# Nanobody mutations against DNA polymerase III PolC-type

The target is DNA polymerase III PolC-type, possibly a single domain of it.

Target sequence: MGLDFTAIDFETANSSSASACSVGLARVRDGRVVASEGWLIRPPDGHDRFFEINVGIHGIRASDVDTAQTWSEQLPRLLDFVGDDVLVAHNAGFDMRVLRSACEATGHVPPPARYLCSVHVARKTYDLPSYRLPFVAAAAGHLDFAHHDATADALACAQIVIDAAARAGAGDLIELAMLLGVRIPQIPQPVPASAA

Starting nanobody, numbered sequentially along the chain: QVQLVESGGGLVQAGGSLRLSCTASGYSLSIYGMAWYRQAPGKERELVAAISRAGGTRYADSVKGRFTISRDNTKNTVSLQMDSLKPEDTAVYYCNAARQYGGPAGIEEFWGQGTQVTVSS

All structures and outcomes here are computed rather than measured, with each effect judged by comparing predicted interfaces.

## 1. S52T and Q100P

This variant is predicted to bind worse than its parent, the starting nanobody. In the binder's CDR2, Thr52 rests against the target's helical residues Glu175 and Leu179, just as Ser52 does.

The bigger change is in CDR3. Gln100 hydrogen bonds to the backbone of target Asp4 and Leu173, and through its own backbone to Asp172. Proline has neither a polar side chain nor a backbone NH. It loses those bonds and lies against Asp172 and Ile174. Binder Arg58 gains a hydrogen bond to the backbone of target Leu179. This variant alone cannot tell us which mutation is costly.

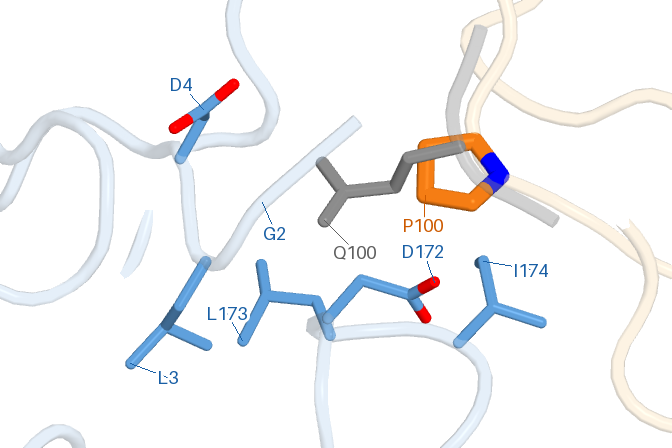
Q100P near target Asp4, Asp172, Leu173 and Ile174, with the old side chain gray, the new one orange and target residues blue. These views use one predicted model apiece and draw its polar contacts as dashes; a bond that most other predictions lack is treated as absent in the text.

## 2. S52Y and A98S

The modelled interaction gets much weaker. In the parent, Ser52 sits against target Glu175 and Leu179, while Ala98 in CDR3 only grazes Ile174. The variant has no reliable pose, so its contacts cannot be read. A tyrosine ring may be too large for the space beside the helix, but the added polarity at position 98 could also contribute.

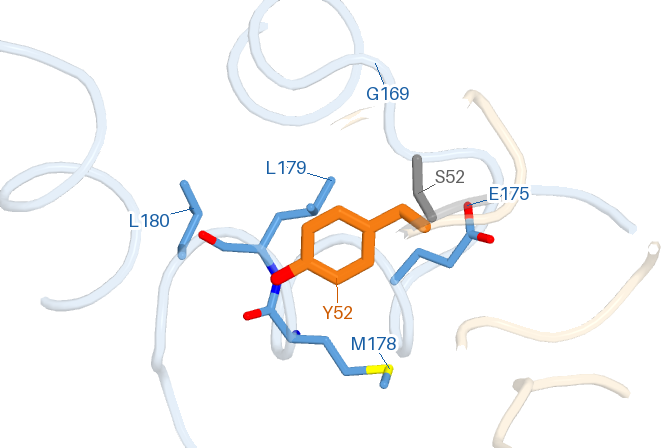
S52Y near target Gly169, Glu175, Met178 and Leu179, with the variant laid onto the parent's pose.

## 3. G103W

Tryptophan at this CDR3 position is predicted to be deleterious. Gly103 just brushes Asp84 in a target loop, and Trp103 finds no consistent partner, although binder Ala105 picks up a contact with target Asp4. A large aromatic side chain usually helps when it can be buried, and this one apparently finds nowhere to go.

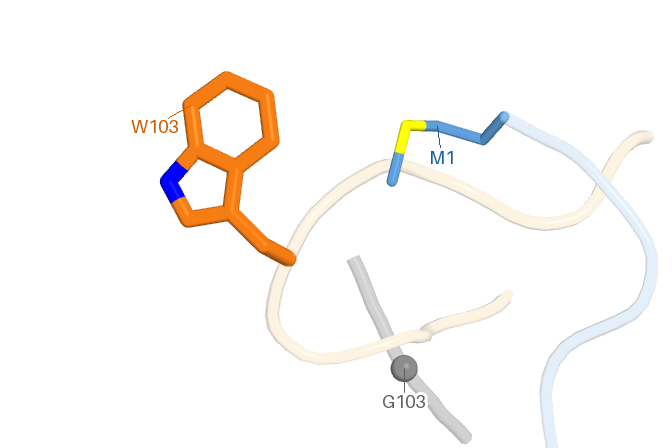
G103W with target Met1, with the parent binder laid onto the new pose.

## 4. Q100P

On its own, Q100P scores above the parent and is carried forward. The hydrogen bonds of Gln100 disappear again, and the proline ring nestles against target Met1, Asp172 and Ile174. Binder Arg58 loses its contact with target Gly181.

Nonpolar contact and a stiffer CDR3 plausibly outweigh the lost bonds, since polar groups must give up water to pair at an interface. Variant 1 differs from this one only by S52T, so the threonine looks like the liability there. Even one extra methyl group seems unwelcome at position 52.

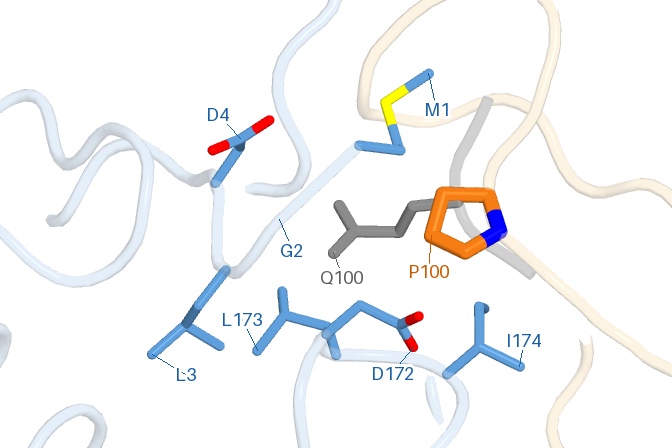
Q100P among target Met1, Asp4, Asp172, Leu173 and Ile174.

## 5. G56A and G103R

With this pair the modelled interaction gets stronger, and the variant becomes the parent. In CDR2, Gly56 only skims target Ala168, Gly169 and Leu179, whereas the methyl of Ala56 makes firmer contact with Gly169 and Leu179.

Position 103 goes from having no stable partner to laying an arginine against target Asp84, and binder Ala105 gains a contact with Asp85. A flexible, positive side chain should suit this acidic loop better than tryptophan. Both mutations make chemical sense, but neither is tested alone, so the credit belongs to the pair.

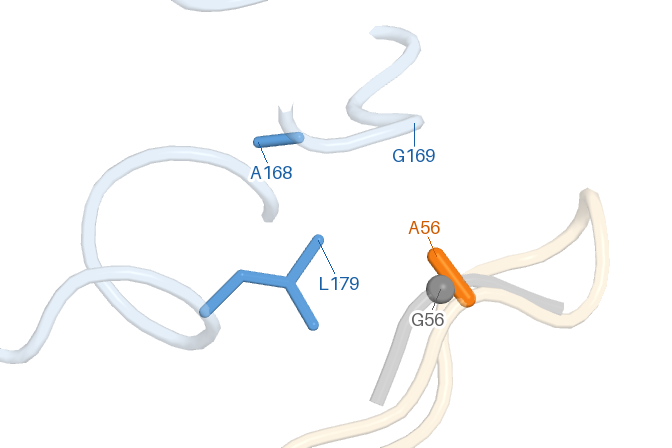
G56A beside target Ala168, Gly169 and Leu179.

## 6. R58G and A105G

The double glycine variant is predicted to bind better, and both mutations are kept. Arg58 in CDR2 hydrogen bonds to the backbone of target Met178 and leans on Leu179, while Gly58 hardly reaches Leu179. Ala105 in CDR3 has a backbone-to-backbone hydrogen bond with target Asp84 and touches Asp85, while Gly105 retains only glancing contact with Asp84, Asp85 and Val86.

Elsewhere, binder Pro104 loses Asp84 and binder Ala50 gains Leu179. These changes are mostly losses, so they do not readily explain the gain. Perhaps removing side chains lets the binder settle more comfortably on the helix.

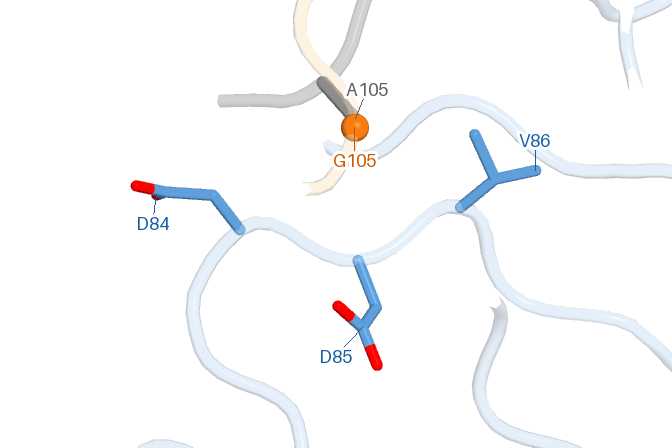
A105G beside target Asp84, Asp85 and Val86.

## 7. G58E

This variant scores far below the parent. Glu58 makes fuller contact with target Leu179 than glycine does, so the amount of contact does not explain the result. One possibility is that a carboxylate is poorly accommodated beside a leucine, on a target face that already carries Asp172 and Glu175. Size alone is a less convincing reason, since earlier parents hold an arginine here.

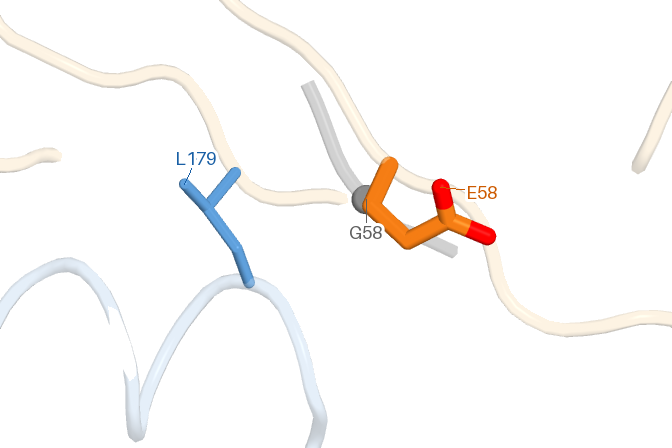
G58E next to target Leu179.

## 8. A56S

The mutation is predicted to be neutral, so Ala56 stays. Serine keeps alanine's contact with target Gly169 and adds a hydrogen bond to that residue's backbone. The new bond may only repay the cost of taking the hydroxyl out of water. Either small side chain appears to fit.

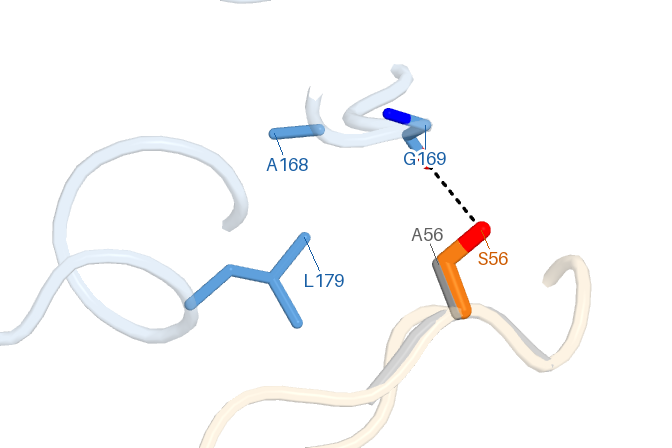
A56S beside target Ala168, Gly169 and Leu179.

## 9. S52F and A56L

Predicted binding is much worse, and no dependable pose emerges. In the current parent, Ser52 hydrogen bonds to the backbone of target Gly169 and touches Glu175, with Ala56 also against Gly169. Phenylalanine cannot make that hydrogen bond, and both replacements add bulk where CDR2 runs close to the target backbone. Crowding is a reasonable guess, though it cannot be assigned to either mutation.

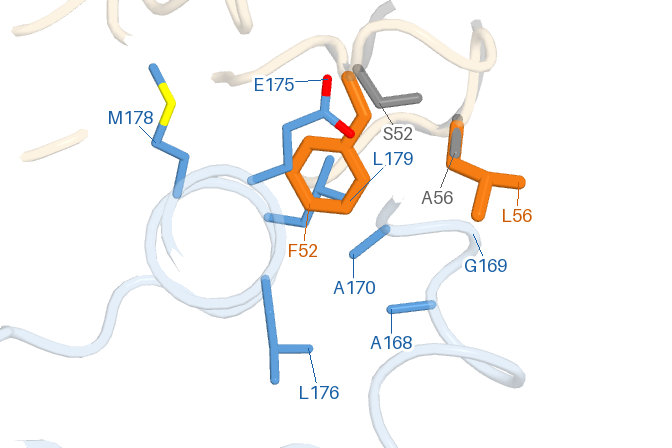
S52F and A56L near target Gly169, Glu175 and Leu179, with the variant laid onto the parent's pose.

## 10. I107L

The variant scores about level with the parent, which keeps Ile107. Both side chains at this CDR3 position lie against target Ile174. They share the same size and hydrophobic character, and the contact seems indifferent to where the chain branches.

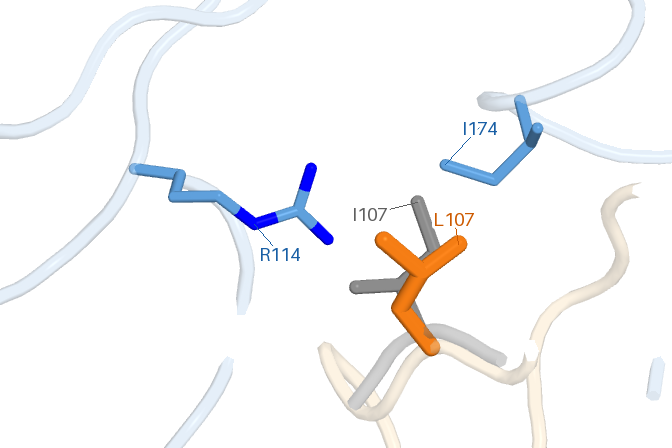
I107L near target Arg114 and Ile174.

## 11. A50L and I107K

Together these are predicted to be strongly deleterious, and the binder has no trustworthy placement. In the parent, Ala50 in CDR2 fits against target Met178 and Leu179, and Ile107 covers Ile174. Leucine may overfill the first site, while lysine brings a charge to a hydrophobic contact at the second. Either or both could be responsible.

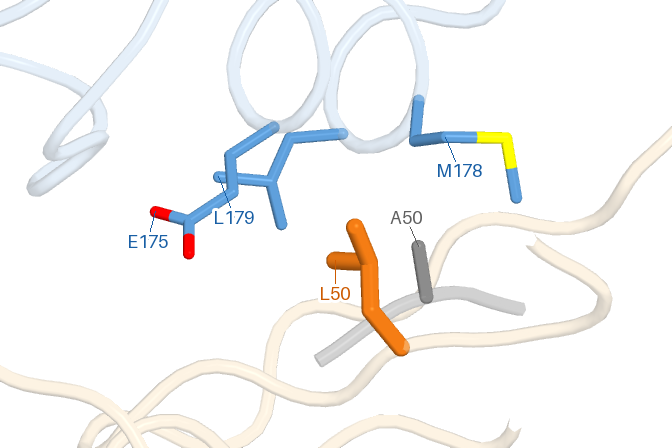
A50L near target Glu175, Met178 and Leu179.

## 12. Y32I and A56P

Here the modelled interaction weakens sharply, with little change in contacts to account for it. In CDR1, Ile32 is as marginal to target Glu175 as Tyr32, and Pro56 touches Gly169 as Ala56 does. The cause may lie within the binder: proline could strain the CDR2 turn, or losing the aromatic ring could unsettle CDR1.

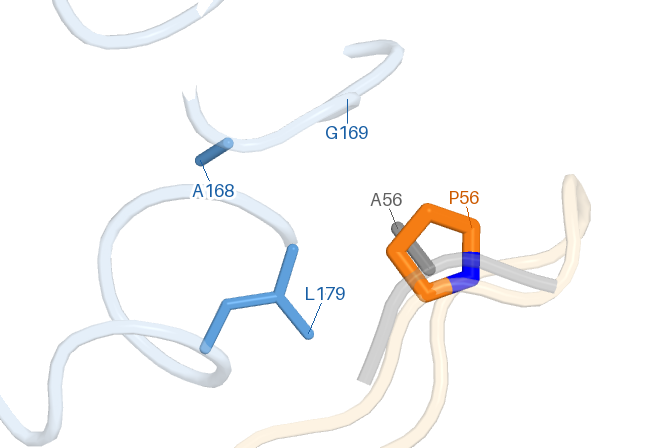
A56P beside target Ala168, Gly169 and Leu179.

## 13. G33Q and S52A

This pair scores far below the parent and gives no clear binding pose. Gly33 in CDR1 lightly touches target Glu175 and Met178, so there may be little room for glutamine. Alanine at position 52 is small enough, but lacks the hydroxyl that serine can offer the backbone of target Gly169. The two effects cannot be separated.

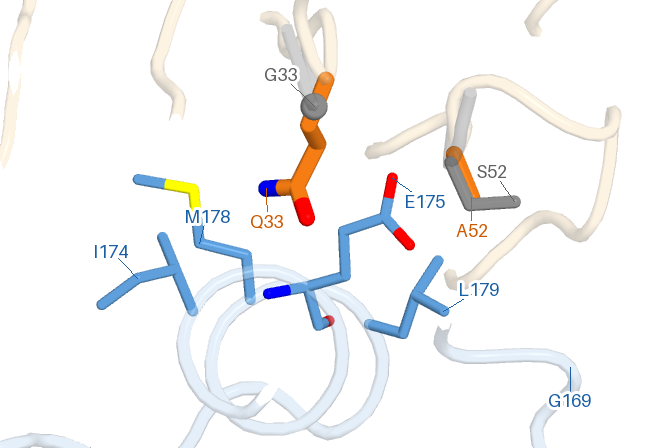
G33Q and S52A near target Gly169, Glu175, Met178 and Leu179.

## 14. G58P and G105F

The variant is predicted to bind much worse. Pro58 presses on target Leu179, which glycine only skims. Phe105 replaces light contact along the Asp84 loop with a backbone hydrogen bond to Asp84 and contacts with Val86, Arg114 and Ile174. Binder Ala35 gains target Met178, while binder Ala50 loses Leu179.

The added contacts do not explain the drop. The Ala50 contact with Leu179 appears with the gain in variant 6 and vanishes here, which hints that the binder has shifted on the helix. Proline might also distort the backbone at position 58.

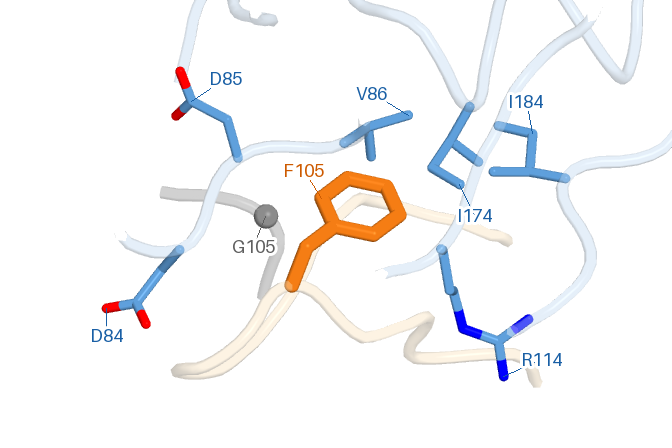
G105F near target Asp84, Val86, Arg114 and Ile174.

## 15. S52Q

Glutamine at position 52 is predicted to be strongly deleterious by itself, leaving no well-defined pose. It can form hydrogen bonds, but is probably too long for the spot where Ser52 meets the target's Gly169 backbone and Glu175. Every variant that replaces this serine scores below its parent, consistent with a site that favors something both tiny and polar.

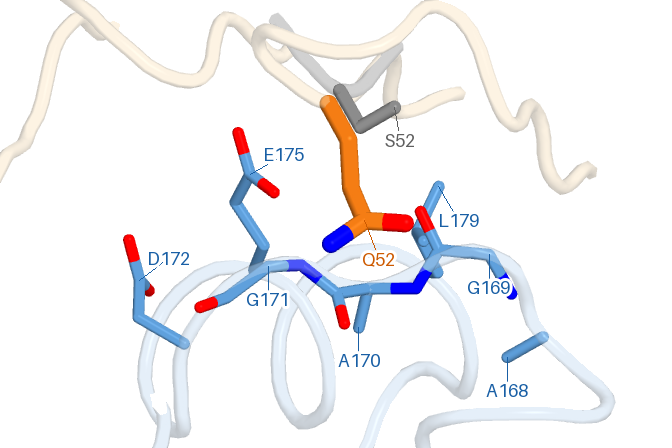
S52Q near target Gly169, Asp172, Glu175 and Leu179, with the variant laid onto the parent's pose.

## The best design and what the target favors

The best design is variant 6, carrying G56A, R58G, Q100P, G103R and A105G. It is predicted to bind far better than the starting nanobody, with a confidently modelled interface.

Final sequence: QVQLVESGGGLVQAGGSLRLSCTASGYSLSIYGMAWYRQAPGKERELVAAISRAGATGYADSVKGRFTISRDNTKNTVSLQMDSLKPEDTAVYYCNAARPYGRPGGIEEFWGQGTQVTVSS

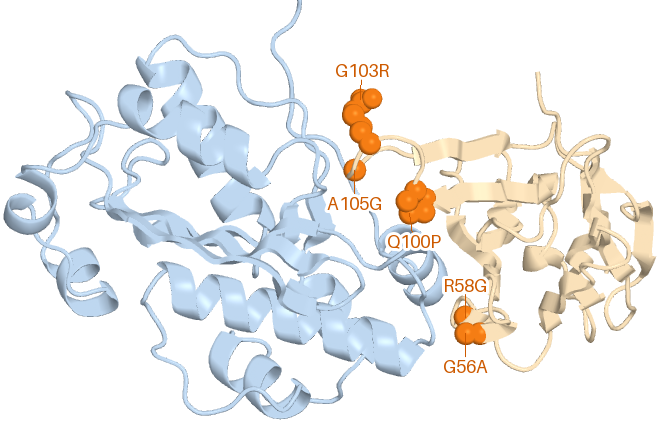
The final complex, with the target pale blue, the binder pale orange and side chains that differ from the start as orange spheres.

The predictions favor a close fit of small binder residues against the target helix bearing Ile174, Glu175, Met178 and Leu179, and against nearby Gly169. Ala50 and Ala98 meet Met178, with Ala50 also reaching Leu179. At Gly169, position 52 is best left as serine, while position 56 takes alanine or serine. Target Ile174 suits nonpolar partners: proline at 100, and isoleucine or leucine at 107.

Positive binder residues match the target's acidic groups. Arg53, never varied here, forms salt bridges with Asp172 and Glu175, and Arg103 forms one with Asp84 in the final model. Glycines at 58 and 105 are favored as a pair.

The clearest things to avoid are threonine or glutamine at 52, glutamate at 58 and tryptophan at 103. Bulk at 33, 50, 56 or 105, proline at 56 or 58, and lysine at 107 are also suspect, though each appears only alongside another mutation. On this surface, extra contacts or hydrogen bonds do not by themselves mean stronger predicted binding.